Designing a minibinder against survivin

The target is survivin from a decapod crustacean, a member of the inhibitor-of-apoptosis protein family. The site lies mainly along its long C-terminal helix, with the nearby N-terminal loop at one end. The binder is a helical protein of 73 residues. All structures and binding changes described here come from computational prediction, with nothing measured.

Target sequence: MTDKNIFEMSAYEKRLKSFKKWPFSSDTGMSKEKMAAAGFYFTGSKKEPDLAKCFVCLKELDGWEEDDDPWDEHKKHAPYCQFIQLNKSEDTMTFQDMYDLEMHRQCNMITKILKKKLEEFKKQAEATREVLQSLV

Starting binder: QFKEFAKEAEKYPEYKSFFKKMEKFRKEVEKTDDIKEIIKLLDNLLKKAKNPKVKKQLEKLKSETEEAYKELV

In silico complex, binder last:
Amino acid sequence: MTDKNIFEMSAYEKRLKSFKKWPFSSDTGMSKEKMAAAGFYFTGSKKEPDLAKCFVCLKELDGWEEDDDPWDEHKKHAPYCQFIQLNKSEDTMTFQDMYDLEMHRQCNMITKILKKKLEEFKKQAEATREVLQSLV
Amino acid sequence: QFKEFAKEAEKYPEYKSFFKKMEKFRKEVEKTDDIKEIIKLLDNLLKKAKNPKVKKQLEKLKSETEEAYKELV
Repeated sequence: MTDKNIFEMSAYEKRLKSFKKWPFSSDTGMSKEKMAAAGFYFTGSKKEPDLAKCFVCLKELDGWEEDDDPWDEHKKHAPYCQFIQLNKSEDTMTFQDMYDLEMHRQCNMITKILKKKLEEFKKQAEATREVLQSLV
Repeated sequence: QFKEFAKEAEKYPEYKSFFKKMEKFRKEVEKTDDIKEIIKLLDNLLKKAKNPKVKKQLEKLKSETEEAYKELV
């Protein structure tokens, strides 16, 4: 179980280190420390310089403003997030808590892949119906 | 603080086994063009799920997949 796909970004320190090119300074409400504490890690690029992703619910958020609160924005946009619902600081989490979050993260990954696959099936079926209707 | 959660997974073989099953499921879904096979794969994964919250989440996903299948047939 040393697979790099398990417990990815579960450590606060790993999430914090991901913010190498974060556009907000440490004296704002949008510091990389507050982002990491809210469960985010940096996934941004030149085109999307403030894109961040939650390590549990996989929600991606951008368009941050200096007076935002990362935790409040996370809760507002993804109230269903299991990290938000757990509502524990990193220093009070048990190992069981972290295992449960990883189980949920894996389920969230499955959900995302399957919903994408189902949308592809739906588009194929619609295209097929249109072709068949044109033949009748 | 948990610095190496993956190392700690060795102490909980049932979780390690289930993480591998979930990874295998994701890979199979990406290769599969048959929704009925996906539903079958979900059933097999559900039979192995022991965590009640995970089981509930997967049951909801299975139900949604079954509804999508009915709409395509």

A script chooses the mutations. Each round applies them to the working design, the best so far, and a variant replaces it only if predicted to be better.

Round 1 tests Q1D+D33L+L72I, and the predicted affinity declines from that of the starting design. The binder's Asp33 forms a salt bridge with target Lys117, which leucine cannot keep. Asp1 only grazes target Met98, while Ile72 stays on target Phe121 and also reaches Lys122 and Ala125. The lost bridge is a plausible cost, but the three mutations are not separated.

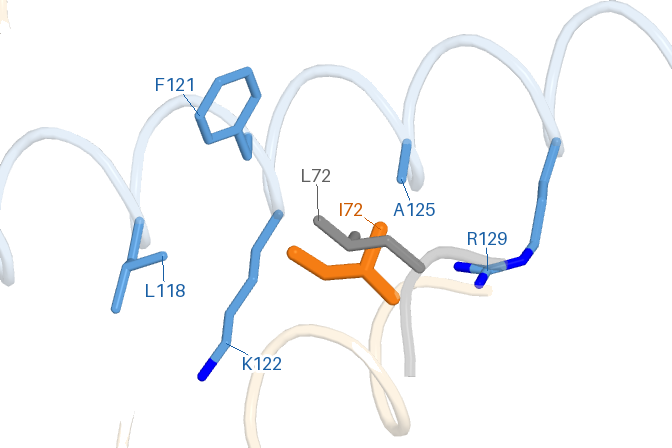
L72I near target Phe121, Lys122 and Ala125, with the old side chain gray, the new one orange and target residues blue. Only one of the repeated predictions is pictured each time, with dashes for its possible hydrogen bonds; the text goes by what most predictions agree on, which may be fewer bonds.

In round 2, V29W appears to impair predicted binding severely. The binder's Val29, in helix 2, rests against target Lys117. Tryptophan spreads over Ile113 and Leu114 as well, but the binder's Ile35 and Ile38 lose contacts with target Leu114, Leu118 and Phe121. The bulky ring probably props helix 3 away from the target.

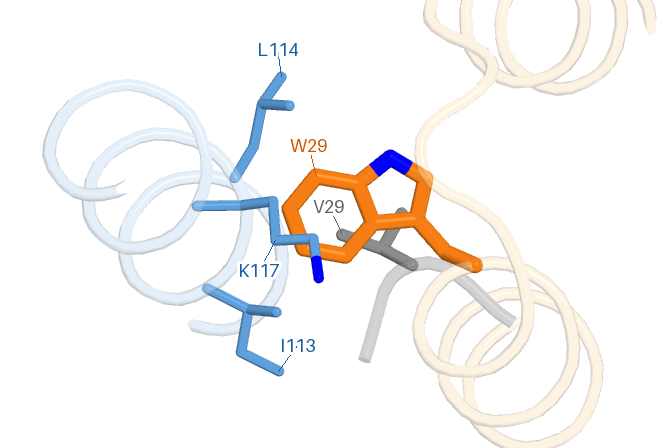
V29W beside target Ile113, Leu114 and Lys117.

For round 3, M22S+T32E+D34V, the computed call is much worse. The model cannot place this variant reliably, so its contacts are unknown. In the working design, Met22 lies against target Met103, Gln106 and Ile110, the backbone of Thr32 hydrogen-bonds to target Lys117, and Asp34 is peripheral. Serine would remove most of a nonpolar side chain from the interface, though the loop mutations may also contribute.

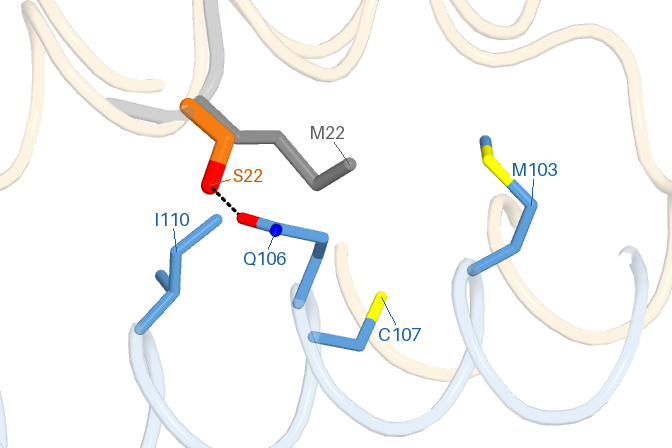
M22S with target Met103, Gln106, Cys107 and Ile110.

With T65S in round 4, the binder's modelled hold on the target is essentially unchanged. Threonine and serine both just brush target Leu114 and Leu118 from helix 4, so the missing methyl group seems to matter little. Some hydrogen bonds elsewhere rearrange without net effect.

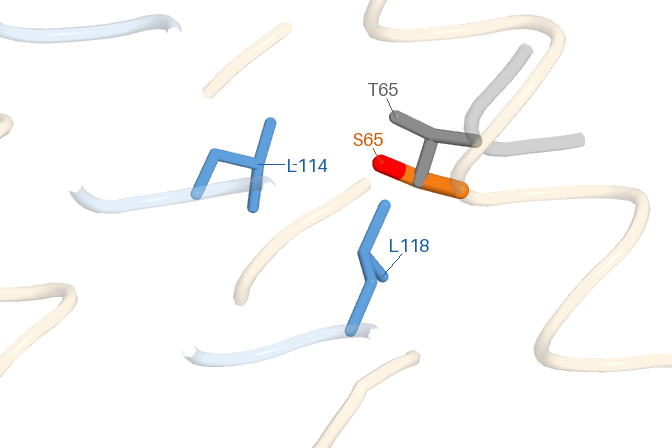
T65S near target Leu114 and Leu118.

Round 5 compares E23Q with the working design, and neither is predicted to be the better binder. The binder's Glu23 sits close to target Asp3, another negative charge. Glutamine removes that pairing and lightly touches the N-terminal loop, but any repulsion relieved is apparently small.

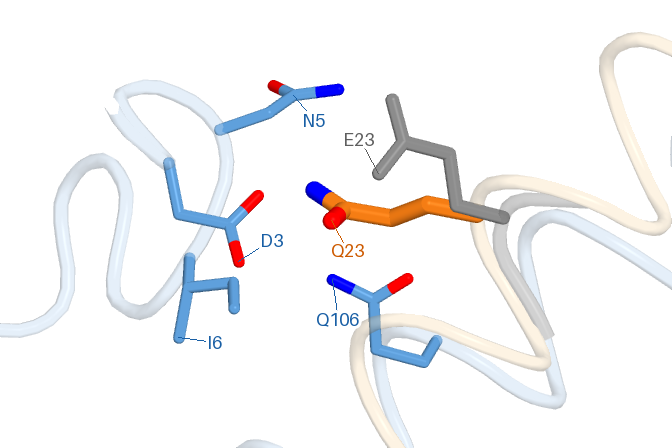
E23Q with target Asp3, Asn5, Ile6 and Gln106.

Round 6 tries K16R, and predicted affinity shows no real departure from the working design. The binder's Lys16 has no consistent partner, whereas arginine forms a salt bridge with target Asp3. A bridge to a chain end, probably mobile and exposed to water, may be worth little.

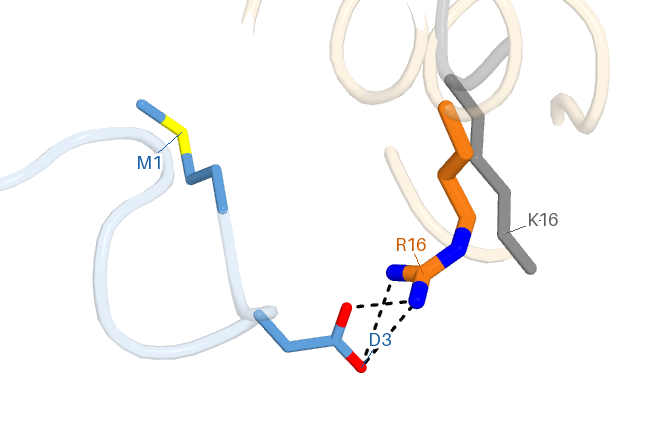
K16R near target Met1 and Asp3.

In round 7, N51E appears to have no effect on computed binding. The binder's Asn51, in the loop before helix 4, hydrogen-bonds to target Asp100. Glutamate replaces that bond with an approach between like charges. This would ordinarily be unfavorable, and the contacts do not explain the tolerance.

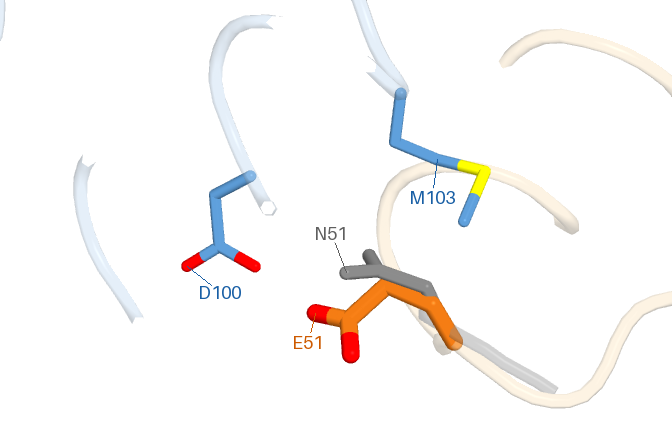
N51E beside target Asp100 and Met103.

The predicted call for round 8, M22Q+F25M+D33E, is much worse. No dependable binding arrangement emerges. The mutations alter the binder's Met22 and Phe25, which both cover target Ile110, and lengthen the acid that pairs with target Lys117. Disturbing two neighbors on one hydrophobic patch could be costly, but the blame cannot be assigned.

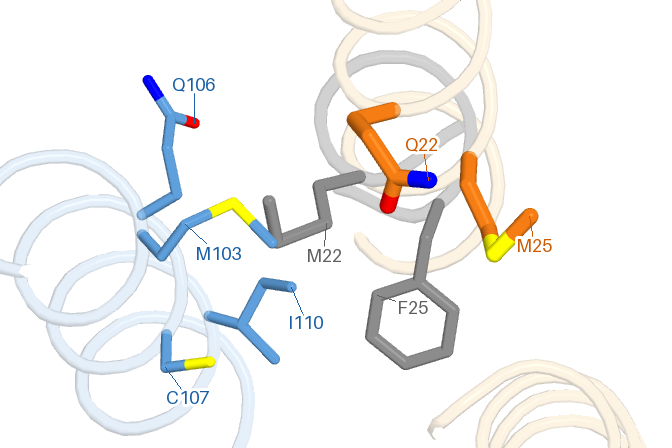
M22Q and F25M laid onto the earlier design's pose, with target Met103, Gln106, Cys107 and Ile110.

With E8P+M22Y+E71S in round 9, the predicted hold loosens. Proline, which tends to disrupt helices, gives up the contact between the binder's Glu8 and target Phe95. Tyr22 keeps target Ile110 but shifts from Met103 and Gln106 toward Met109 and Ile113, and Ser71 drops a faint contact with target Arg129. Either the proline or the displaced ring could account for the decline.

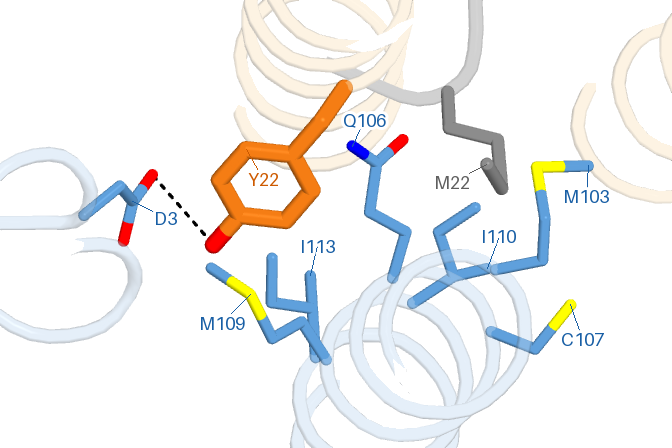
M22Y with target Met103, Gln106, Met109, Ile110 and Ile113.

Round 10 sets V54A against the working design, and the variant is predicted to be the better binder. Val54, in helix 4, touches target Met103 and Cys107. Alanine keeps only Met103, and the binder's Met22 now reaches Cys107. The smaller side chain, which also favors a helix, may let the binder settle more closely. V54A is carried forward.

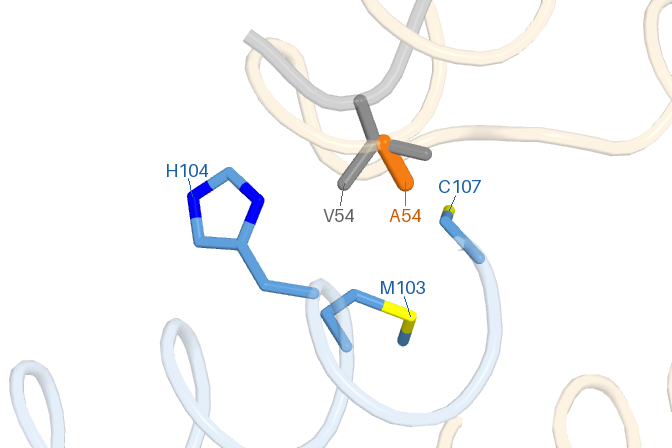
V54A facing target Met103, His104 and Cys107.

Round 11 tests Y15Q+A54I+T65S, and predicted affinity falls below the new working design. Gln15 trades tyrosine's contact with target Phe95 for a hydrogen bond to Gln96, and Ser65 draws back from target Leu114 and Leu118. Ile54 touches target Met103, His104 and Cys107. Renewed bulk there would fit the previous round's result, although the loss of the aromatic ring may matter too.

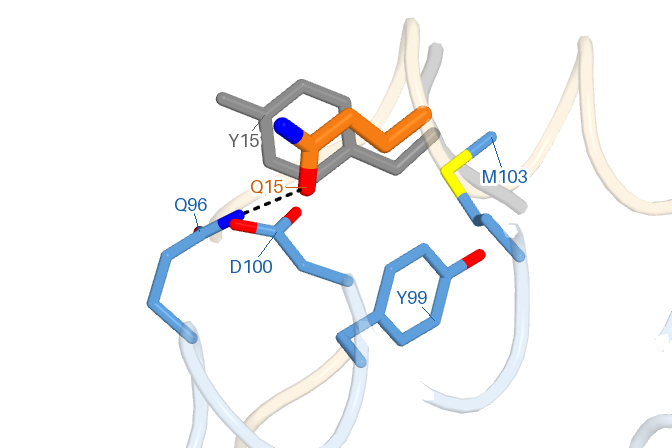
Y15Q, with the old binder laid onto the new pose, near target Gln96, Tyr99, Asp100 and Met103.

In round 12, N51H appears to leave modelled binding as it is. Histidine does what the binder's asparagine does, hydrogen-bonding to target Asp100 and lying against Tyr99 and Met103. Together with the glutamate result, this suggests a permissive position.

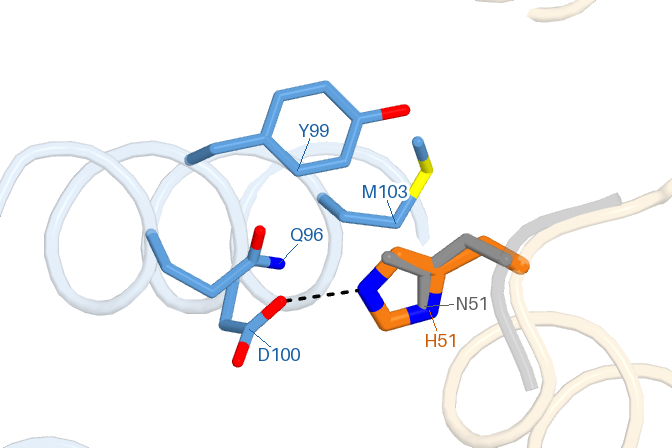
N51H with target Gln96, Tyr99, Asp100 and Met103.

For round 13, A6R+L45Q+K53R, the computed call is much worse. Arg6 gains a contact with target Phe7, and Arg53 preserves lysine's salt bridge to target Asp100. The binder's Leu45, in helix 3, only skims target Ile110, and glutamine loses even that. Leu45 may mainly support the binder's core, which would fit Met22 also slipping off Ile110, but no variant tests it alone.

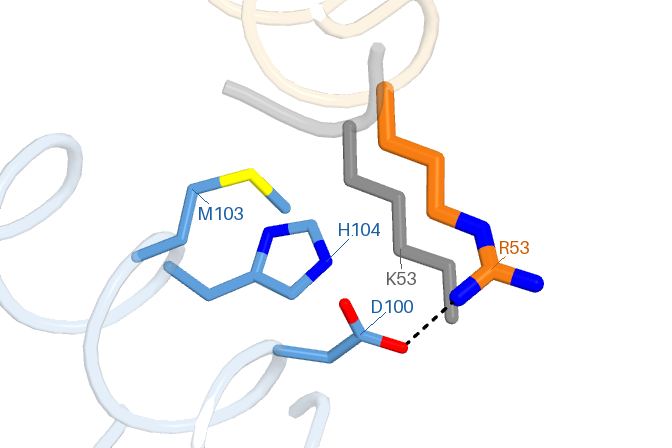
K53R beside target Asp100, Met103 and His104.

With M22Q alone in round 14, the predicted hold weakens. The binder's Met22 spans target Gln106, Cys107 and Ile110, while glutamine retains only Ile110. The two side chains are similar in length, so the likely problem is a polar amide in a place suited to a flexible, nonpolar group.

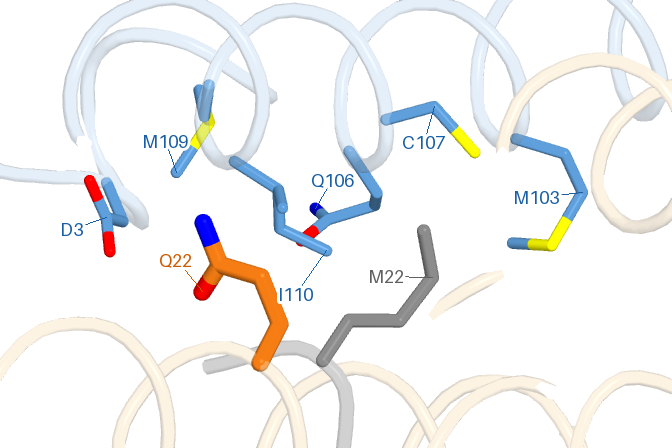
M22Q with target Met103, Gln106, Cys107 and Ile110.

Between the working design and L61E in round 15, the prediction favors neither. The binder's Leu61, in helix 4, contacts target Ile110, Thr111 and Leu114. Glutamate loses Ile110 but still lies along the other two and hydrogen-bonds to Thr111, which may offset the lost hydrophobic contact.

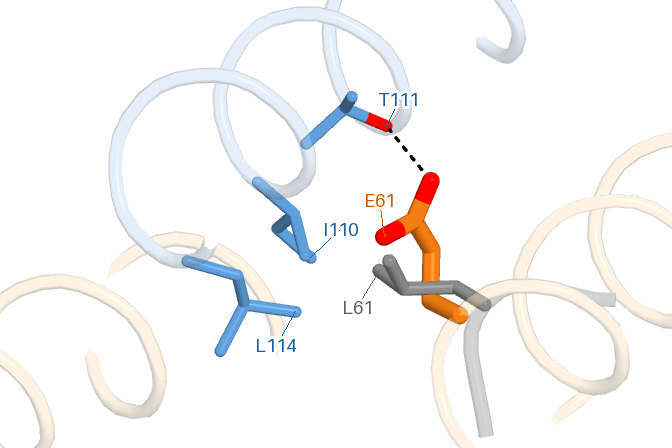
L61E near target Ile110, Thr111 and Leu114.

Round 16 tests E23Q+Q57R+L72N, and predicted affinity improves on the working design. Where Glu23 has no lasting contact, Gln23 hydrogen-bonds to the backbone of target Lys4 and rests on Ile6. Arg57 keeps glutamine's hydrogen bonds to target His104 and Asn108 and its contact with Cys107, and adds a bond to the His104 backbone. Asn72 stays on target Phe121 but leaves Lys122. The new backbone bonds could explain the gain, but E23Q alone was neutral on the starting design and the others are not isolated. All three are carried forward.

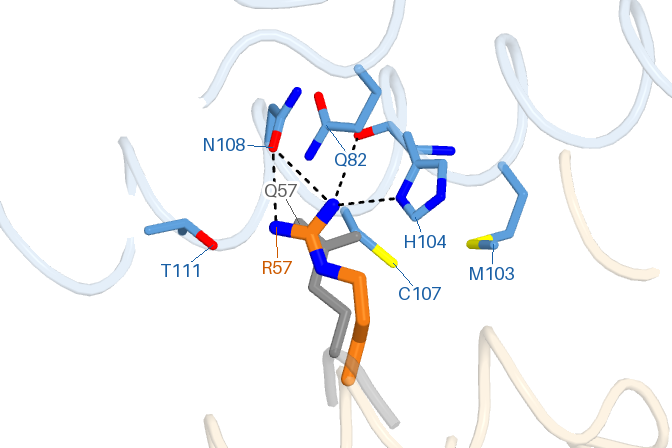
Q57R with target His104, Cys107, Asn108 and Thr111.

In round 17, F19I+M22Q+E30L appears to impair predicted binding. The binder's Phe19, in helix 2, links target Ile6 and Phe7 in the N-terminal loop with Tyr99, Glu102, Met103 and Gln106 on the helix. The smaller isoleucine reaches only Glu102 and Gln106. Gln22 loses target Cys107 and Ile110, and Leu30 makes weaker contact with target Ile113 than glutamate does. Since M22Q is already unfavorable alone, the share due to F19I is uncertain.

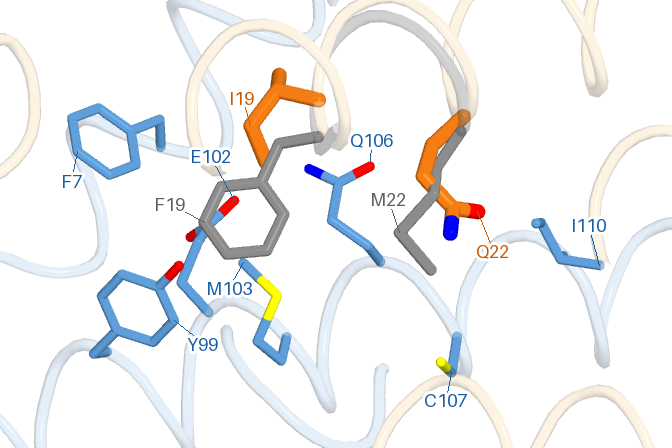
F19I and M22Q with target Phe7, Tyr99, Glu102, Met103, Gln106 and Ile110.

Round 18 applies M22Q alone to the current working design, and the predicted call is worse. Glutamine keeps target Gln106 and Ile110 but loses Cys107, and the binder's Lys16 and Phe19 come away from the target's N-terminal loop. The same result on a second background suggests that Met22 helps seat helix 2.

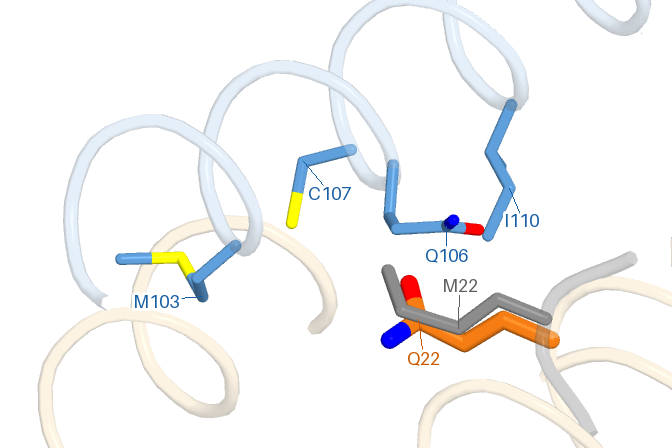
M22Q beside target Met103, Gln106, Cys107 and Ile110.

With Y12L in round 19, the computed hold is about the same. The binder's Tyr12, in the loop after helix 1, touches target Phe95 and Gln96, whereas leucine has no stable contact. Other binder residues also cover Phe95, which may make the tyrosine dispensable.

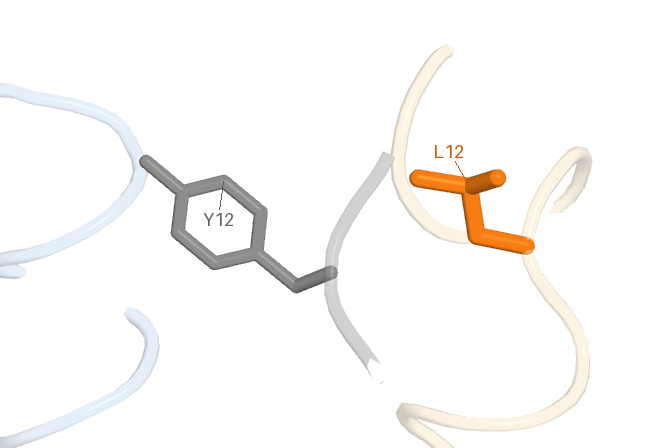
Y12L, with the old binder laid onto the new pose and no target residue close enough to be drawn.

The best design overall is the round 16 variant, which carries E23Q+V54A+Q57R+L72N relative to the start. It is predicted to bind better than the starting design, and its interface is modelled with confidence.

Final binder: QFKEFAKEAEKYPEYKSFFKKMQKFRKEVEKTDDIKEIIKLLDNLLKKAKNPKAKKRLEKLKSETEEAYKENV

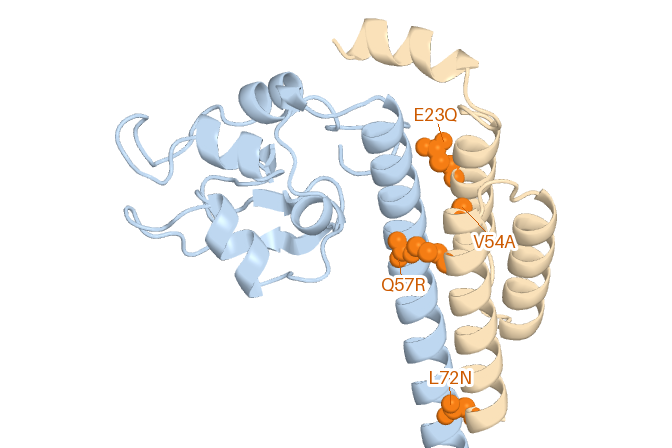
The final complex, with the target pale blue, the binder pale orange and side chains that differ from the start as orange spheres.

The predictions favor a binder that covers the nonpolar face of survivin's long helix with closely fitted side chains. The clearest preferences are for methionine at binder position 22, against target Gln106, Cys107 and Ile110, for alanine at 54, against target Met103, and for valine over tryptophan at 29, beside target Lys117. The binder's Phe19 links the helix to the N-terminal loop, Phe25 and Arg26 add cover over target Ile110, and Phe5 and Ile35 hold the two ends at target Phe95 and Phe121, though none of these is tested alone.

The favored design also places polar groups where they have partners: binder Asp33 with target Lys117, Lys53 with target Asp100, Arg57 with target His104 and Asn108, and Gln23 with the target Lys4 backbone. Binder positions 12, 16, 51, 61 and 65 tolerate the single substitutions tried, and an added salt bridge to target Asp3 brings no predicted gain. The predictions argue against a polar amide at 22 and a large ring at 29. More tentatively, they argue against bulk at 54, proline in helix 1 and a polar replacement for the binder's Leu45.